Interviewer: The target is precorrin methylase from Rhodobacterales: MECRKMQVIAGFGFRGSAGLDSLRDALHRTAQSHRLTALATPADKAEAACLRALANDLNLPVIAVTAENLNQPKTASHSPRVQQLRKTGSVAEAAALSAAGTGARLISTRQVSHDRTATCAVAEGGT

The starting nanobody is: QVQLQESGGGLVQPGGSLRLSCAASGTLDIDYQTGWYRQAPGKERELVASILGRRSIYYAESVEGRFTISRDNVKNTLYLQMNSLKPEDTAMYYCRDGATESWGQGTQVTVSS

Predicted starting complex, target first:
């Protein structure tokens, strides 16, 4: 019996001063109860060395979320909560939801690293 | 349902060492987060150390360099080696398995000055 393939995306926002330890801190604070399938961040940060290092440690791909996908209004929203998060500018949550696809929902809201340079949220795809 | 049982806590002088163990009743899945948390009197429970996958290991800033987390996948046991203990490390220590969202009952660590 074949189950549907679920996307579970850890979305990241971070400052230029963030390092690998900053991203780990934020990710581990989400207290994961699901198997991650990818990391996500805005496209302008997808090549950051700290994020590539984390992806390598976890053996996961990185999804670069374009500015259009983060900012452009999407009338096919399945949740008023997704629209609210995009209005507030929560980068980690927006990246996670966008990368997880249509009908995605947060399974971990934004967590902040101790040094406050990185944030992480986790979303599960609707399909 | 996975049941988790912590052991290895106790009373120790500053500078001493303890090794905590968390025995699981079933398989600890390496693809999920497992870790140690602690709660000192009057404080919120905080993440101390955790492992996600084979290579992503996190330590709280206050314990980095002094504590080492490890996992024995054959024995389904999570360990926390605690060295150079300080009075500030005094707390109830809990293990958590992310795959089942299970917590242990805790083991008390007391570092007396």

Every structure and binding effect discussed here is a computed prediction, with no measurement behind it.

Numbering sequentially along each chain, what happens when the binder takes S56→W and Y58→W in CDR2, plus E101→N in CDR3?

Designer: Computed binding goes down sharply, so the starting design remains the current lead. There, binder S56 hydrogen-bonds to target H28 and touches target L58, binder Y58 lies against target D25 and H28, and binder E101 hydrogen-bonds to target S33. The variant has no reliable placement on the target, and the loss cannot be assigned to any one mutation.

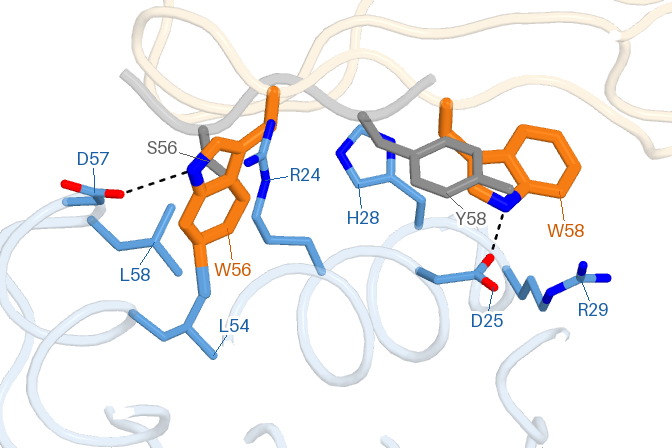
S56→W and Y58→W near target D25, H28 and L58, with old side chains gray, new ones orange and target residues blue. Throughout, dashed lines are the polar contacts of just the one model drawn; only those that persist from model to model count as bonds in the text.

Interviewer: What about D31→Y and Y32→A in CDR1, with R55→E in CDR2?

Designer: Computed binding goes down. Binder Y31 touches target R35 and L58 but cannot keep the aspartate's salt bridge to R35. Binder Y32 rests along target S33, H34 and R35, whereas alanine only grazes target Q32. Reversing the charge at binder position 55 also removes a salt bridge to target D57. Any of these losses could contribute.

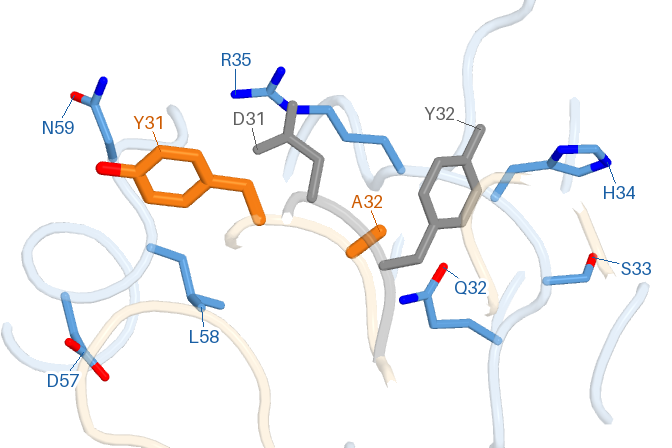
D31→Y and Y32→A beside target Q32, S33, H34 and R35.

Interviewer: How does Q33→Y in CDR1 fare alongside R96→V and E101→L in CDR3?

Designer: It sends computed binding far down. In the current lead, binder Q33 hydrogen-bonds to the backbone of target H28 and Q32, and binder R96 to that of target A31. Valine and leucine have no polar side-chain groups, and tyrosine is shaped very differently from glutamine. Lost hydrogen bonds are a plausible cause, though the new contacts are too uncertain to describe.

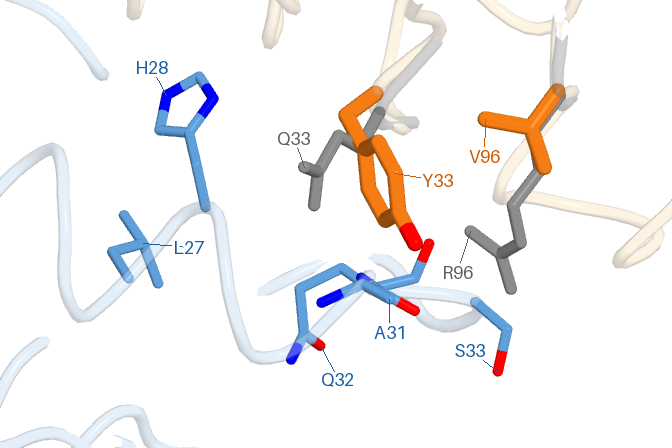
Q33→Y and R96→V near target H28, A31 and Q32, with the variant laid onto the earlier design's pose.

Interviewer: And S50→D alone, in CDR2?

Designer: Computed binding stays about level. Like the serine, the aspartate hydrogen-bonds to target H28, and it also presses against that residue. Elsewhere, binder E64 no longer sits near the like charge of target D21, without any clear net benefit. A short polar side chain seems sufficient here, and the current lead keeps S50.

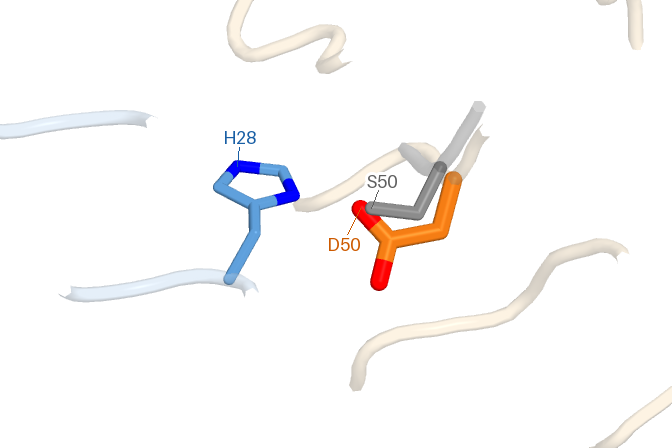
S50→D next to target H28.

Interviewer: Suppose the binder takes L52→F and R55→K in CDR2, together with R96→K.

Designer: Then computed binding goes down steeply. Binder L52 normally nestles against L27 and L58, a hydrophobic patch on the target's helices. Phenylalanine is still hydrophobic and both lysines are still positive, yet no dependable complex emerges. Shape or reach may therefore matter, although this variant cannot say at which position.

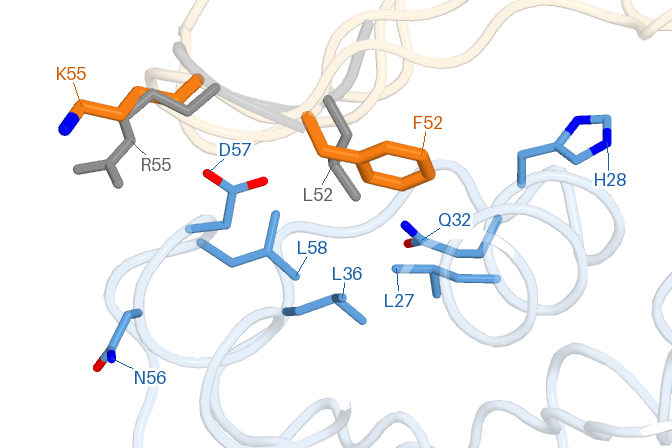
L52→F and R55→K near target L27, D57 and L58.

Interviewer: What does S56→T do on its own?

Designer: Computed binding goes down a long way. Threonine keeps the hydroxyl that serine offers to target H28, but adds a methyl group near the backbone. That branch might crowd target L58 or turn the hydroxyl aside. With the variant's position unresolved, both ideas remain inferences.

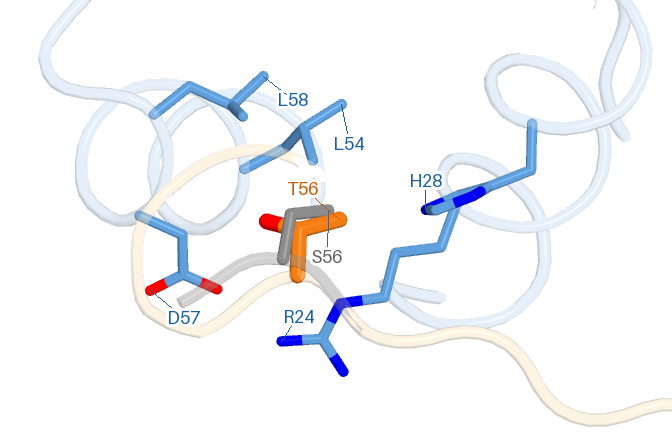
S56→T with target H28, D57 and L58.

Interviewer: And L52→F by itself?

Designer: That is enough to take computed binding far down. Leucine's fit against target L27 and L58 gives way to an uncertain arrangement, perhaps because the broad, rigid ring cannot occupy the same space. This mutation could account for the earlier result with the lysines, though that does not show they are harmless.

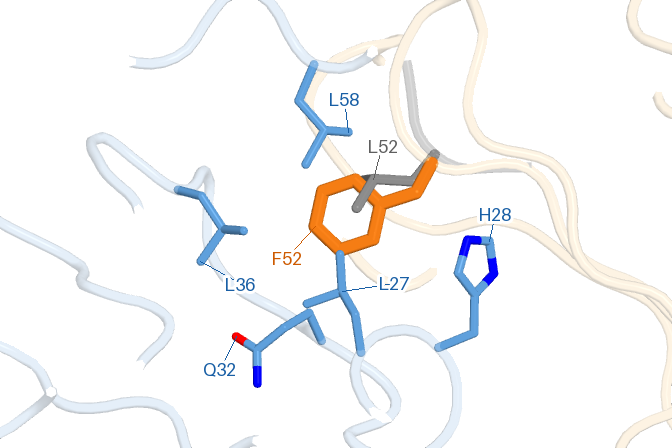
L52→F beside target L27, H28 and L58.

Interviewer: What comes of I57→H in CDR2, with G98→R and E101→K in CDR3?

Designer: Computed binding goes down heavily, with no trustworthy bound structure. In the current lead, binder I57 only brushes target R24 and H28, and binder G98 is similarly marginal at target Q32 and S33. The mutations make CDR3 bulkier and more positive while replacing its hydrogen-bond partner for target S33, and these effects cannot be separated.

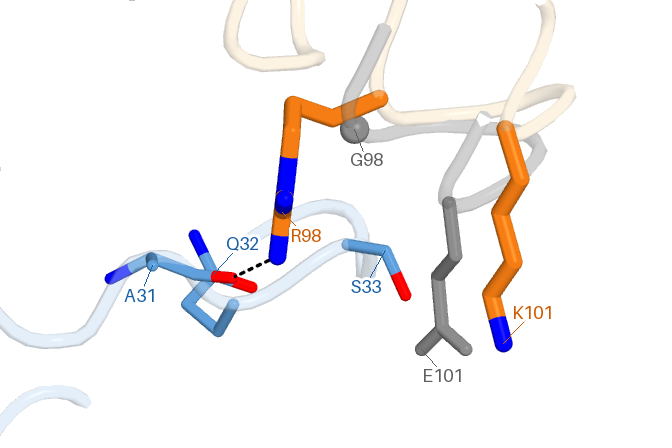
G98→R and E101→K near target A31, Q32 and S33.

Interviewer: How about the single mutation R96→Q?

Designer: Computed binding is down by a wide margin. The arginine lies against target A31 and hydrogen-bonds to its backbone. Glutamine can donate hydrogen bonds too, but it is shorter and neutral, so reach or charge may be what is missing. The prediction does not settle where it would sit.

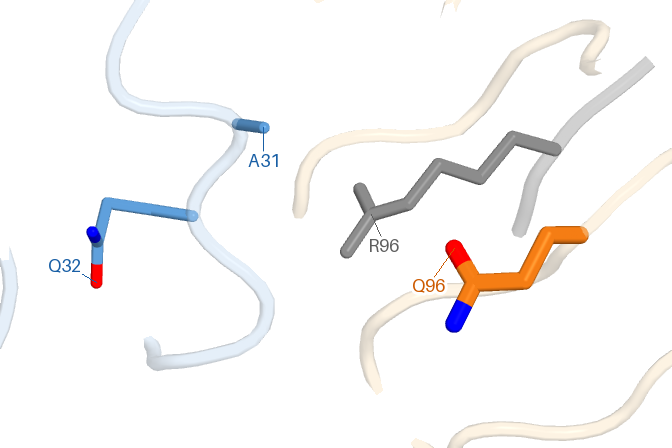
R96→Q beside target A31 and Q32.

Interviewer: What happens with E101→F?

Designer: Computed binding goes down, though less severely. Phenylalanine cannot reproduce the glutamate's hydrogen bond to target S33, and the variant lacks a convincing placement. A polar side chain probably suits this part of the target loop better.

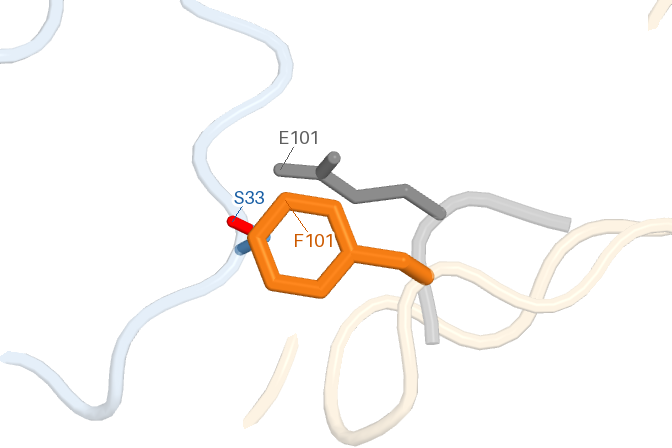
E101→F next to target S33.

Interviewer: Take Y32→F, L52→F and Y58→R together. What is the result?

Designer: They drive computed binding far down, leaving the new contacts unclear. Binder position 32 loses a hydroxyl beside the target loop, and position 58 loses the ring that covers target D25 and H28. Since L52→F causes a large drop alone, this says little about the other two mutations.

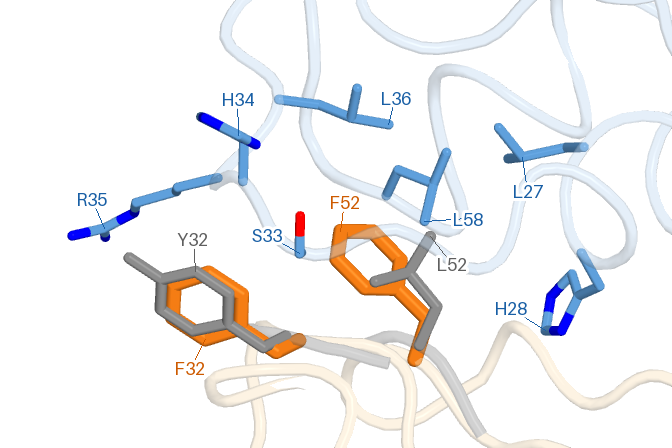
Y32→F and L52→F near target L27, H34, R35 and L58, with the variant superimposed on the earlier design's pose.

Interviewer: What about the neighboring CDR2 mutations S50→R, I51→G and L52→M?

Designer: Computed binding goes down drastically. A long arginine replaces the small serine bonded to target H28, and flexible methionine replaces leucine at the hydrophobic patch. Binder I51 hardly reaches target H28, but glycine there could loosen the binder's backbone. There is no reliable structure to distinguish these possibilities.

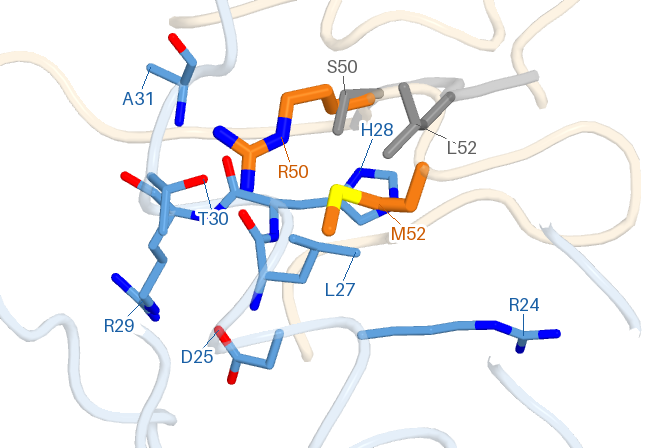
S50→R and L52→M near target L27 and H28, with the variant overlaid on the earlier design's pose.

Interviewer: And D31→S, Y32→L and I57→L?

Designer: With those, computed binding goes down. Binder S31 trades the salt bridge to target R35 for a hydrogen bond, while binder L32 keeps target H34 and R35 but loses S33. Binder position 57 stays peripheral. Farther off, binder R55 loses its salt bridge to target D57, and framework L47 leaves target H28. Binder S56 gains a backbone hydrogen bond with that histidine, apparently too little to compensate.

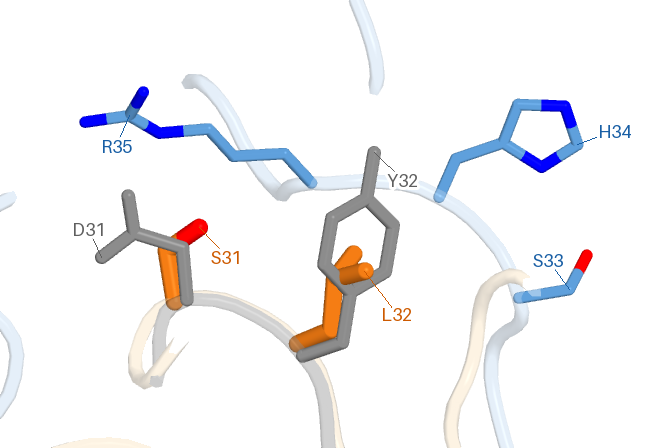
D31→S and Y32→L alongside target S33, H34 and R35.

Interviewer: Where do Y32→S, S50→K and S56→D leave things?

Designer: Computed binding ends up far down, and the binder has no well-defined position. Both binder serines that hydrogen-bond to target H28 become charged, and the ring lying along the target loop disappears. Disturbing the histidine's partners is a reasonable suspicion, given S56→T, but no mutation is isolated here.

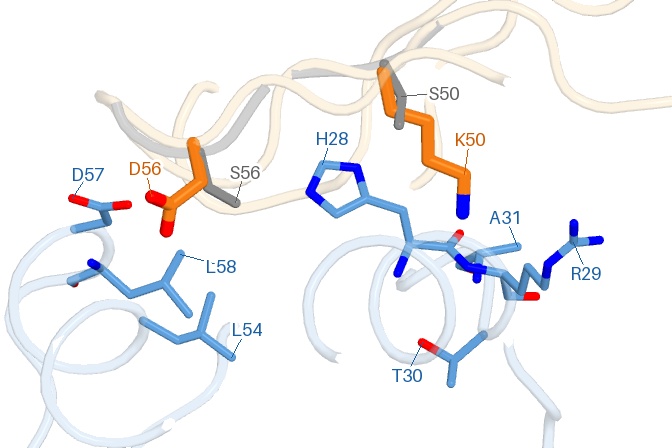
S50→K and S56→D near target H28, D57 and L58, with the variant placed in the earlier design's pose.

Interviewer: What does L52→H do?

Designer: It brings computed binding down sharply. Histidine puts a polar ring where leucine meets target L27 and L58, and its own contacts cannot be established. Taken with L52→F, this suggests that the patch prefers leucine's aliphatic shape to a flat ring.

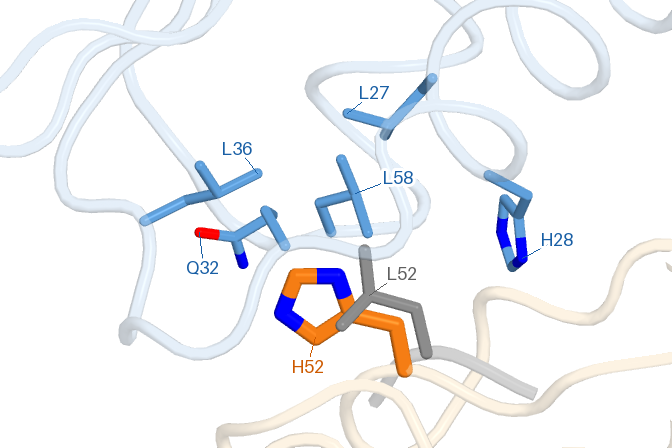
L52→H beside target L27, H28 and L58.

Interviewer: And E101→L alone?

Designer: Computed binding goes down. Leucine still touches target S33 but cannot hydrogen-bond to it, and binder Q33 loses its contact with target A31. As with phenylalanine, a nonpolar surface seems a poor substitute for the glutamate.

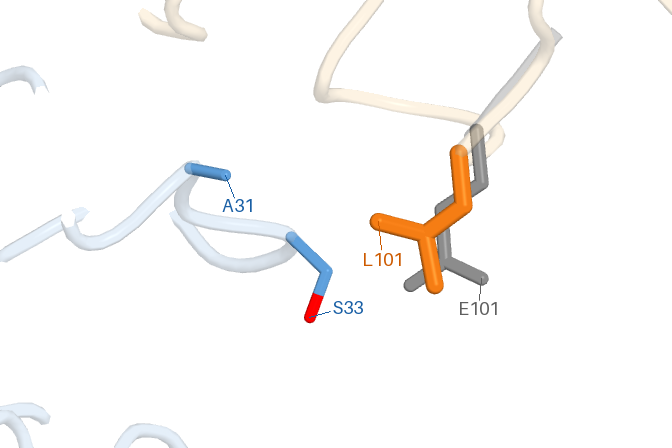
E101→L near target A31 and S33.

Interviewer: How does Y58→W fare alone?

Designer: Computed binding goes up, and this variant becomes the current lead. Tryptophan keeps the tyrosine's contacts with target D25 and H28, extends to target R29, and hydrogen-bonds to D25. Its broader ring and indole NH appear to suit this helix face. Binder L47 loses contact with target H28, while binder E64 is no longer close to the similarly charged target D21. In hindsight, the first variant's drop probably involves S56→W, E101→N or the combination.

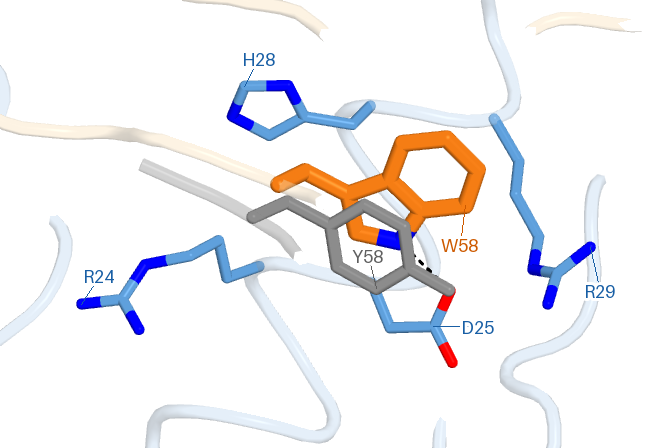
Y58→W against target D25, H28 and R29.

Interviewer: With W58 carried forward, what do Q33→R, I51→R and S56→G do?

Designer: Computed binding goes down greatly, so none is kept. The variant replaces the glutamine bonded to the backbone of target H28 and Q32, removes the serine hydroxyl facing H28, and puts a charge at binder position 51. No credible complex results. Losing those hydrogen bonds is a plausible explanation, but an unproven one.

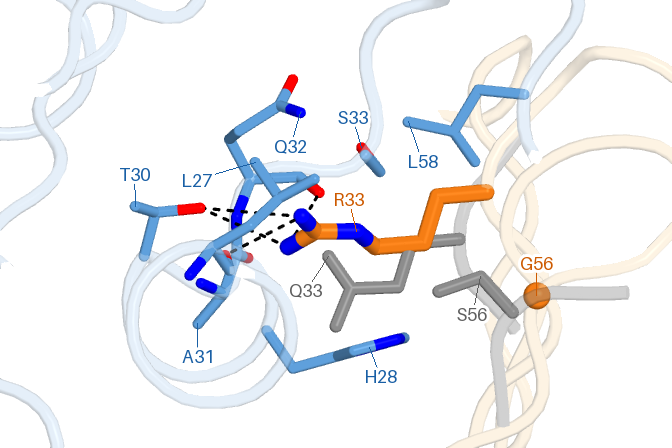
Q33→R and S56→G near target H28, A31 and Q32.

Interviewer: And D31→Q, Y32→T and G98→E, also with W58?

Designer: Computed binding goes up, making this the current lead. Where glycine only skims target S33, binder E98 lies against target A31, Q32 and S33. Binder T32 preserves the tyrosine's contacts with target S33, H34 and R35, and binder Q31 stays against R35 without the salt bridge. Binder Q33 and L52 both gain contact with target Q32, the former adding a hydrogen bond between the backbones. A closer fit around this loop may explain the gain, but the credit belongs to the mutations as a set.

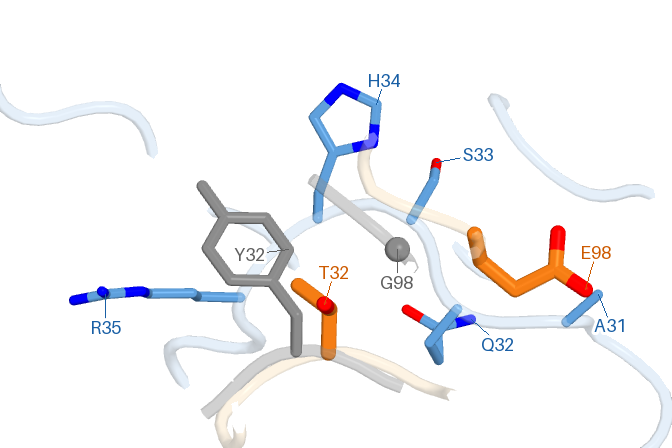
Y32→T and G98→E along target A31, Q32, S33, H34 and R35.

Interviewer: Which design comes out best overall?

Designer: The one carrying D31→Q, Y32→T, Y58→W and G98→E: QVQLQESGGGLVQPGGSLRLSCAASGTLDIQTQTGWYRQAPGKERELVASILGRRSIWYAESVEGRFTISRDNVKNTLYLQMNSLKPEDTAMYYCRDEATESWGQGTQVTVSS

Its computed binding is far above that of the start, and its interface is predicted with moderate confidence.

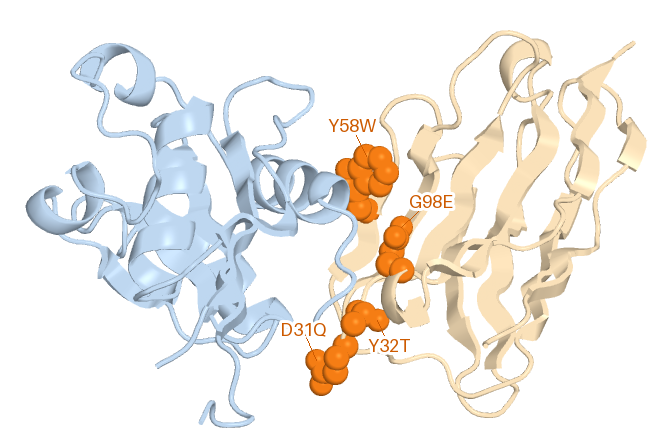
The whole final complex, with the target pale blue, the binder pale orange and side chains that differ from the start as orange spheres.

Interviewer: So what does this target want from a binder?

Designer: The predictions favor a close fit around target H28 and the loop from A31 to R35. At the helices, that means short polar side chains at binder positions 50 and 56 to hydrogen-bond with target H28: serine or aspartate at 50, and serine at 56. They also favor leucine at 52 against target L27 and L58, and tryptophan at 58 to cover the helix and bond to target D25.

Along the target loop, binder Q33 holds the backbone, while binder Q31, T32 and E98 are favored as a group, so position 32 need not be aromatic. In the final model, binder D29 supplies a salt bridge to target R35, and framework E61 hydrogen-bonds to target H114.

The predictions argue against phenylalanine or histidine at binder position 52, and even threonine at 56. Glutamine at 96 and hydrophobic replacements at 101 also take computed binding down in the starting design, so binder R96 and E101 are best retained, although neither is among the final model's main contacts.